Substitutions in a nanobody designed against phosphoribosylglycinamide formyltransferase

The target was a bacterial phosphoribosylglycinamide formyltransferase.

Target sequence: MVSGTGSNLRALLEAHDDPAYGARVVGVVSDRPGIRALEIAREAGIPTAVVALRDFEDRAAWDRATAEAVGVFAPDLVVLAGFMKLFGPDFLARWGGRIVNTHPALLPSFPGAHGVRDALAYGVKVSGCTVIVVDEGVDSGPIVAQVAVPVEADDDEESLHERIKLVERALLVDVVGRIAREGMTVDGRQVRLG

Starting nanobody, numbered sequentially along the chain: QVQLVESGGGLVQAGGSLRLSCAASGSTSGIKTMGWYRQAPGKQRDFLAVINTELSAIYADSVKGRFTISRDNAKNTAYLQMNSLKVEDTAVYYCAARQGRLGGPDYWGQGTQVTVSS

Backbone model:
């Protein structure tokens, strides 16, 4: 699922061309029309759907329609690749436990939309990237994997975020591939690959 | 393992209709989705429509309102009803099926030619 530029989607598409990777992108769902990520999907021959919030009477109707649109592709895993909206109860009832997302901080620290800014403002010396299984909260789900990223003395929000992005794409591609080849088990807060 | 055979292609005048069929045979248990694609000469293969076992479907914007995908699960057959055909719809039309879990192969048909004359 995508909301923007699609750099994570491109990394997944590059990986899925190798049969040994184990995962394959079967569909792309966006909450916005006319974004770069939809162009990337079309160029790769990947089916797309747009489920825009403004086209629905309310958020509950959008949540149900989004769950249904994902269901058309019959996926085994839902990957949030720059997707910016929170899911409601109908989407989570259908896809809960099978949704993964990345966050540009070392969760549980600095959840929410400003994880890079908040980490820098707090003065941490180590930040990183976290992959979670998505639940009903904001960045609160069980942790699948993490990679530490050093904070440099002269970092600003932009320079720290770019350093995190270098490892984020690789971590997501690795986690998705491992889930596909080895499976994933979630037991409370414990996630096991293999 | 799964063989897909398209039929129903041919020559049709602009504004006309065609119905394509795609029969799946072999180890067809567990086919999750069936879909239609097309490729015009010198162009990339384009997505048209996909349908799941619950008969929910998604269409490319270029064919919404003109094309309808359907599926008979008992026969393992997908259909593409093409109405209001245009010269730009001229292409080889391919059926595809996804059977596998993560990393499972897609199966493709050999294609059927559709030619729309003005």
């Amino acid at each position: 699922m995508v909301s923007g530029t699609g750099s994570n989607l491109r990394a997944l598409l590059e990986a899925h061309d190798d049969p040994a990777y184990g995962a394959r992108v079967v569909g792309v769902v966006s909450d916005r029309p006319g974004i770069r990520a939809l162009e990337i999907a079309r160029e790769a021959g990947i089916p797309t759907a747009v489920v825009a919030l403004r086209d629905f009477e309310d958020r509950a109707a959008w949540d149900r329609a989004t769950a249904e649109a994902v269901g058309v592709f019959a996926p085994d895993l839902v990957v949030l690749a720059g997707f910016m909206k929170l899911f409601g109860p109908d989407f989570l009832a259908r896809w809960g436990g099978r949704i993964v997302n990345t966050h540009p901080a070392l969760l549980p620290s600095f959840p929410g939309a400003h994880g890079v800014r908040d980490a820098l403002a707090y003065g941490v010396k180590v930040s990183g990237c976290t992959v979670i299984v998505v639940d009903e909260g904001v960045d609160s789900g069980p942790i699948v994997a993490q990679v530490a990223v050093p904070v440099e003395a002269d970092d600003d929000e932009e320079s720290l975020h770019e350093r995190i992005k270098l490892v984020e794409r690789a971590l997501l591609v690795d986690v998705v591939g491992r889930i596909a080849r080895e499976g994933m088990t979630v037991d409370g807060r414990q996630v096991r690959l293999g | 393992q799964v063989q897909l055979v398209e039929s129903g292609g041919g020559l049709v005048q602009a504004g006309g209709s065609l119905r394509l069929s795609c029969a799946a045979s072999g180890s067809t248990s567990g086919i999750k989705t069936m879909g239609w694609y097309r490729q015009a000469p010198g162009k990339q293969r384009d997505f048209l429509a996909v349908i799941n076992t619950e008969l929910s479907a998604i269409y490319a914007d270029s064919v919404k309102g003109r094309f309808t995908i359907s599926r008979d699960n008992a026969k393992n057959t997908a259909y593409l009803q093409m109405n209001s055909l245009k010269v730009e719809d001229t292409a080889v039309y391919y059926c595809a099926a996804r059977q596998g879990r993560l990393g499972g192969p897609d199966y493709w048909g050999q294609g059927t030619q559709v030619t729309v004359s003005s």

All structures and effects described here are computational predictions, and none has been tested by experiment.

(1) The K32R substitution in CDR1 was predicted to boost affinity for the target. The original lysine lay against target A74 and formed a salt bridge with target D76, while arginine kept the salt bridge without the packing. Its guanidinium group may pair more favorably with the carboxylate, although the contacts alone did not account for the gain. This variant became the baseline.

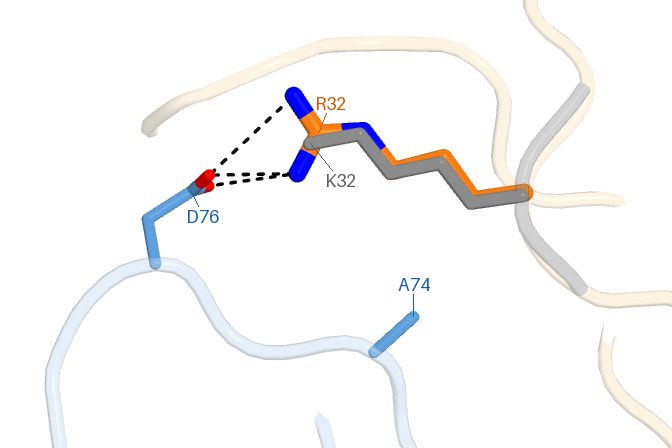
K32R beside target A74 and D76, with the old side chain in gray, the new one in orange and target residues in blue. These views use one predicted model apiece and draw its polar contacts as dashes; the description keeps to bonds found in a majority of the models.

(2) It would seem from the model that I58R, in CDR2, left affinity much lower. Isoleucine had rested on a hydrophobic patch formed by target A49, A69, V72 and F73. With arginine, the binder could not be placed reliably, probably because a long, charged side chain had little to compensate it on this nonpolar surface. I58 was retained.

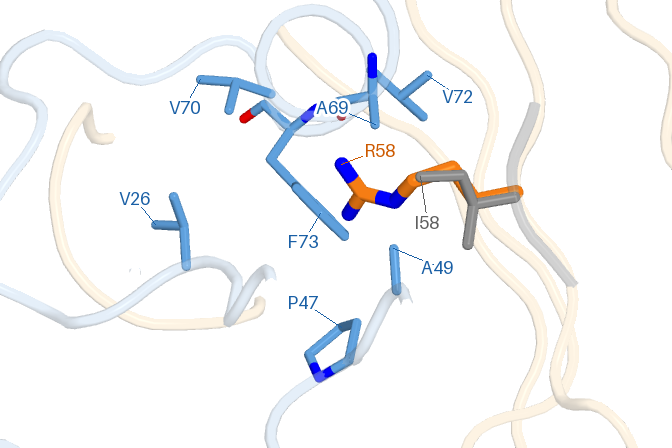
I58R, laid onto the earlier design's pose, with target V26, P47, A49, A69, V72 and F73.

(3) Scoring R98T, in CDR3, suggested far poorer binding. Arginine had packed against target V26 and hydrogen-bonded to the backbone of target F73 and A74, despite the nearby positive charge of target R24. The threonine variant had no dependable binding mode. Threonine is presumably too short to make these bonds, whose value appeared to outweigh any repulsion. The baseline kept R98.

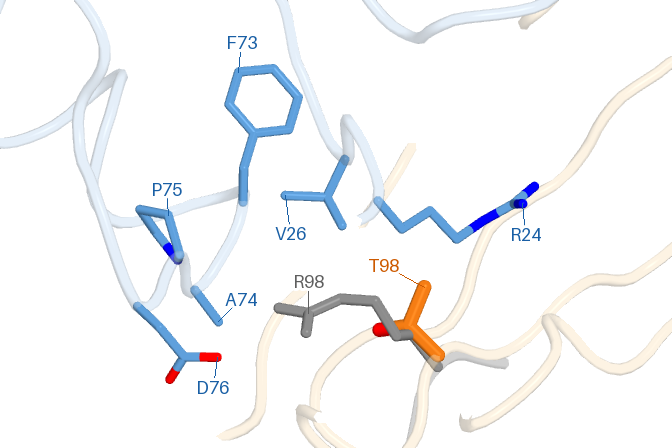
R98T with target R24, V26, F73, A74, P75 and D76.

(4) The I58T substitution was predicted to compromise affinity severely. The CDR2 isoleucine had touched target A49, A69, V72 and F73, whereas the variant's position on the target was uncertain. Threonine preserves the β-branch but is smaller and carries a hydroxyl, so branching alone seemed insufficient without nonpolar bulk. The substitution was discarded.

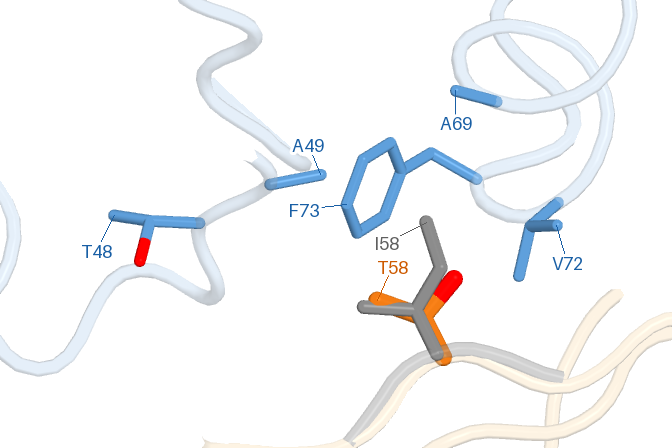
I58T, laid onto the earlier design's pose, with target T48, A49, A69, V72 and F73.

(5) It would seem that G103E, in CDR3, left predicted affinity about where it was. Glycine had formed a main-chain hydrogen bond with target G22, and glutamate made no persistent contact with the target. That bond was therefore apparently dispensable, and the added negative charge brought no net benefit. G103 remained in the baseline.

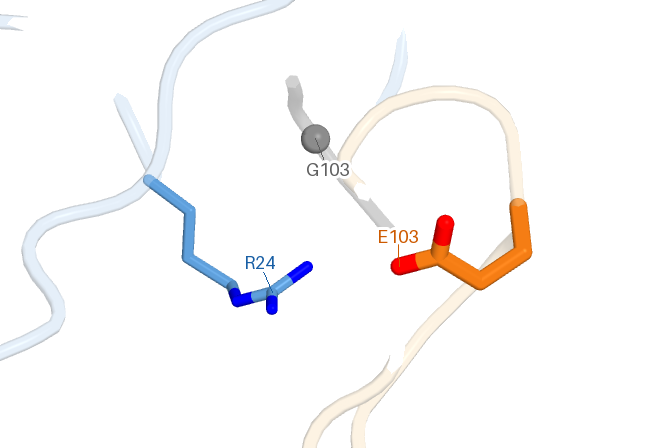
G103E near target R24, with the old binder laid onto the new pose.

(6) Scoring N52Y, in CDR2, pointed to much weaker binding. Asparagine had hydrogen-bonded to the backbone of target G71 and leaned on target V72, both in a helix. The model found no convincing arrangement for the tyrosine variant. A large ring probably could not fit where the compact amide had approached the main chain, and N52 was kept.

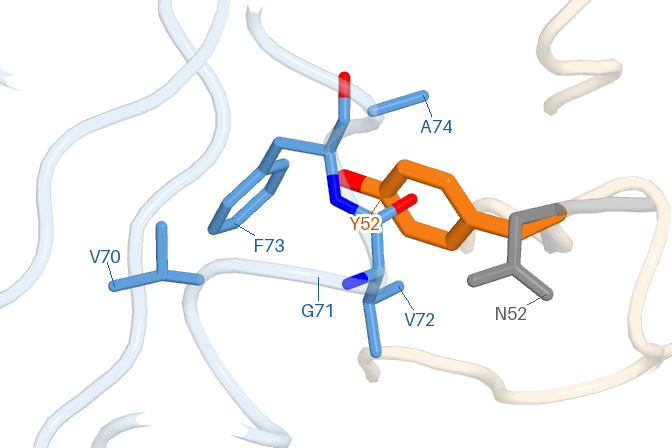
N52Y, laid onto the earlier design's pose, with target V70, G71, V72, F73 and A74.

(7) The I58Y substitution caused a large drop in computed affinity. In place of isoleucine's fit against target A49, A69, V72 and F73, there was no well-defined complex. Tyrosine offers ample nonpolar surface, so its broad, rigid shape or its hydroxyl may have been the obstacle. Together with the arginine and threonine variants, this suggested that the patch selected for both shape and polarity. The baseline was unchanged.

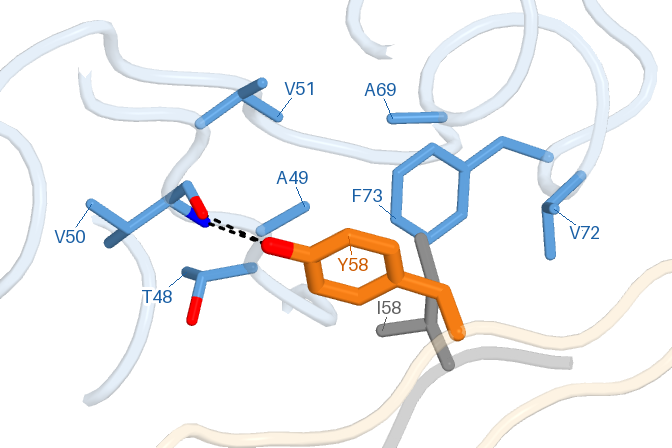
I58Y among target T48, A49, A69, V72 and F73.

(8) It would seem that D106I, in CDR3, left modelled affinity higher. Aspartate had formed a salt bridge with target R24, and isoleucine packed against that residue instead. Framework Q44 of the binder also gained a contact with target E43. An exposed salt bridge can contribute little once the cost of shedding water is paid, and arginine has a hydrocarbon stem that suits a nonpolar neighbor, which may explain the gain. D106I joined K32R in the baseline.

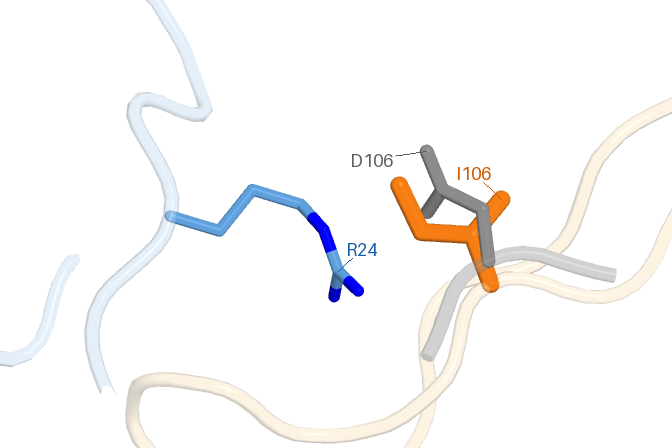
D106I beside target R24.

(9) Scoring R101G, in CDR3, suggested far weaker binding. Arginine had only grazed target D76, yet the glycine variant could not be positioned with any certainty. So slight a contact did not explain the loss. Glycine may have loosened the loop, or the positive charge near D76 may have mattered without close contact. R101 was retained.

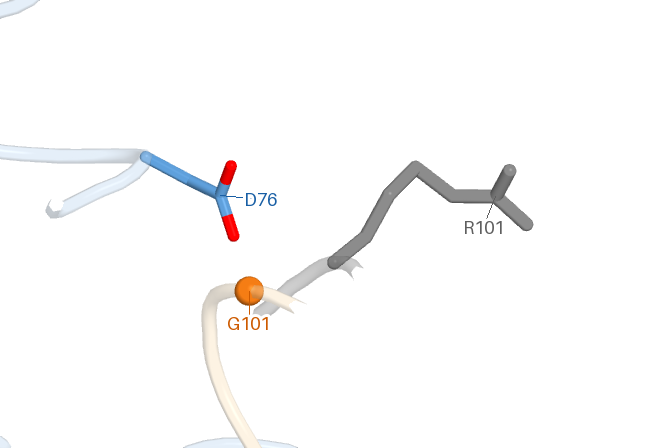
R101G near target D76.

(10) The I58M substitution was predicted to compromise affinity, though less than the other replacements at this CDR2 position. Methionine preserved the packing against target A49, A69 and V72 but lost target F73. Elsewhere, binder Q44 lost both its packing against target E43 and a hydrogen bond to that residue's backbone. An aliphatic side chain thus appeared sufficient to hold the binder in place, while the branched isoleucine probably filled the patch better. I58 stayed.

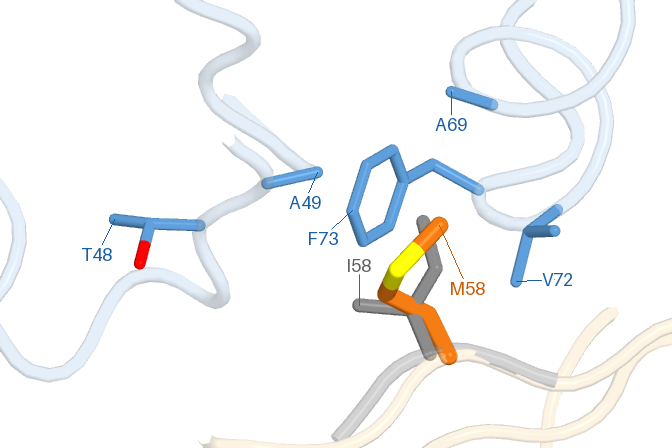
I58M among target T48, A49, A69, V72 and F73.

(11) It would seem that V50G, in the binder's CDR2, left computed affinity far lower. Valine had pressed against target F73, and without its side chain no reliable complex emerged. Glycine probably left a gap beside the aromatic ring and may also have made the binder's backbone less stable. The baseline kept V50.

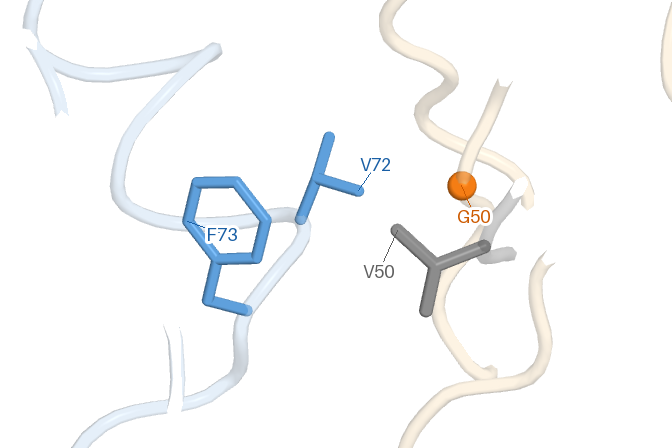
Binder substitution V50G beside target V72 and F73.

(12) Scoring E54L, in CDR2, suggested poorer binding. Glutamate had formed a salt bridge with target R94, whereas leucine found no lasting partner. Unlike the exchange at binder position 106, this one gave up a charge pair without gaining packing in return, which probably accounted for the opposite result. The variant was not carried forward.

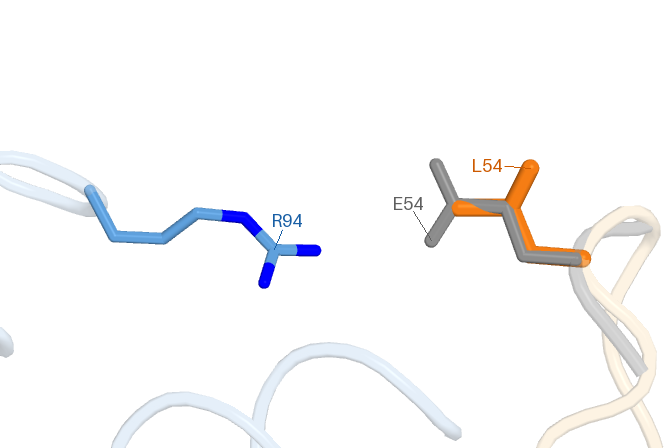
E54L near target R94.

(13) The S56M substitution, in CDR2, was expected to spare affinity. Serine had brushed target V72, and methionine made only glancing contact with target E68 and V72. Binder Q44 also lost its packing against target E43, with no evident penalty. Position 56 appeared too peripheral for the longer side chain to bury much surface, and serine was retained.

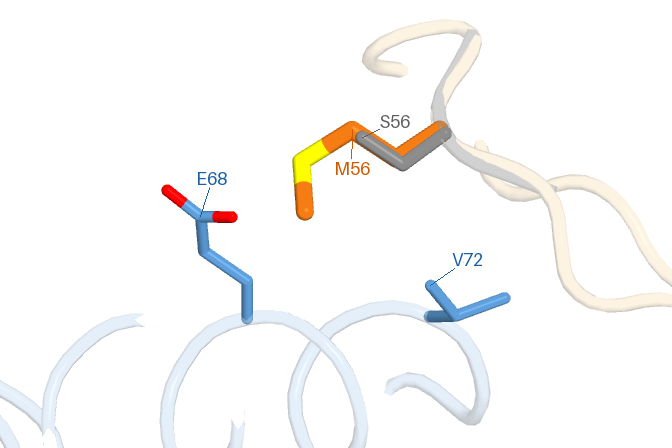
S56M near target E68 and V72.

(14) It would seem that L102F, in CDR3, left predicted affinity much higher. Leucine had packed against target D76 and A180 while its backbone hydrogen-bonded to D76. Phenylalanine kept all of these contacts and also reached target L77 and I179. The neighboring binder residue, R101, now packed against D76 and formed a salt bridge with it. The ring probably filled a hydrophobic site between the target's loop and helix that leucine had only partly occupied, and may have settled CDR3 closer to D76. L102F was added to the baseline.

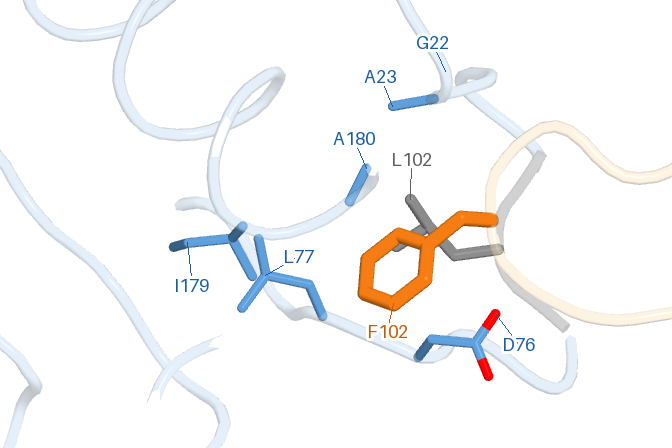
L102F with target G22, A23, D76, L77, I179 and A180.

(15) Scoring F102K indicated poorer binding. Lysine maintained the backbone hydrogen bond to target D76 and the packing against D76 and A180, and it added a hydrogen bond to the backbone of A180. However, it lost target L77 and I179. The new polar contact apparently did not make up for the lost hydrophobic burial, so F102 was kept.

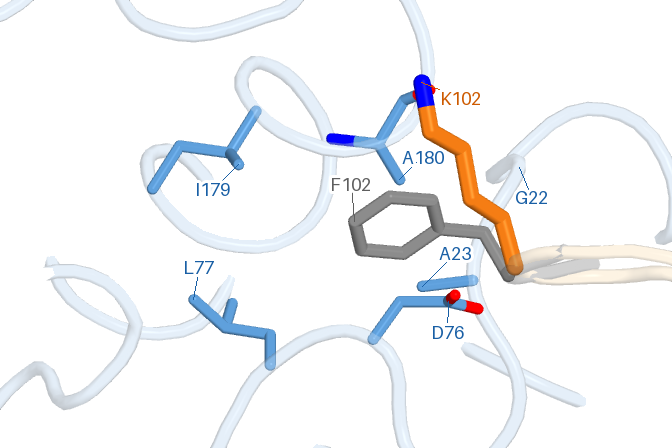
F102K with target G22, A23, D76, L77, I179 and A180.

(16) The F102Y substitution was predicted to leave affinity essentially intact. Tyrosine kept the backbone hydrogen bond and the packing against target D76, I179 and A180, but no longer touched target L77. The backbone of binder G104 gained a hydrogen bond to target R24. Of the four residues examined at position 102, the two aromatic ones reached I179 and fared best, suggesting that the ring mattered more than the presence or absence of a hydroxyl. With no clear gain, the baseline retained phenylalanine.

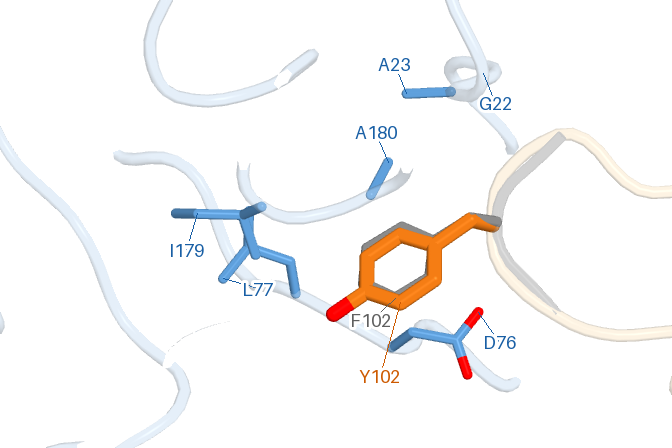
F102Y with target G22, A23, D76, L77, I179 and A180.

The best design overall combined K32R, L102F and D106I. It was predicted to bind far better than the starting nanobody, and its interface was modelled with confidence.

Final sequence: QVQLVESGGGLVQAGGSLRLSCAASGSTSGIRTMGWYRQAPGKQRDFLAVINTELSAIYADSVKGRFTISRDNAKNTAYLQMNSLKVEDTAVYYCAARQGRFGGPIYWGQGTQVTVSS

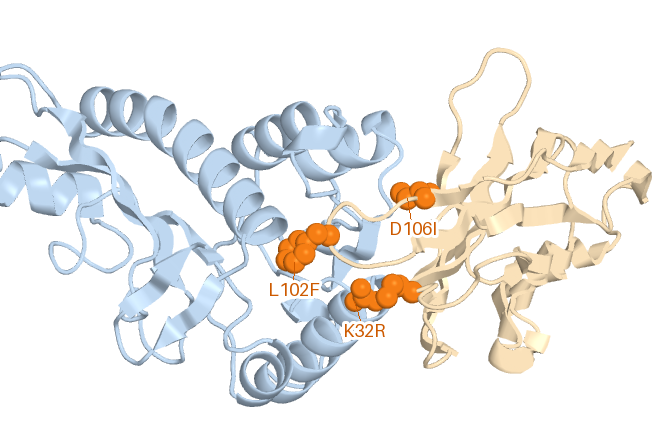
The final complex, with the target in pale blue, the binder in pale orange and the side chains that differ from the start as orange spheres.

Against this target, the predictions favored close nonpolar packing at two sites. The first, around target F73, called for isoleucine at binder position 58 and the valine side chain at position 50. Binder T33 and F47 also touched target F73 and P47, respectively, but were not varied. The second site, bounded by target L77, I179 and A180, preferred an aromatic ring at binder position 102, with phenylalanine and tyrosine serving about equally.

Around these sites, the predictions favored a compact asparagine at binder position 52 and a long arginine at position 98, both bonding to the target's backbone. They also favored arginines at positions 32 and 101 near target D76, and glutamate at position 54 opposite target R94. Beside target R24, isoleucine at position 106 was preferred to a salt-bridging aspartate. Positions 56 and 103 each tolerated the one substitution tried.

The changes to avoid, according to the models, were charged, polar or aromatic residues at binder position 58 and, less severely, methionine there. Glycine at 50 or 101, a bulky ring at 52, a short side chain at 98, leucine in place of the charge at 54 and lysine at 102 were likewise disfavored.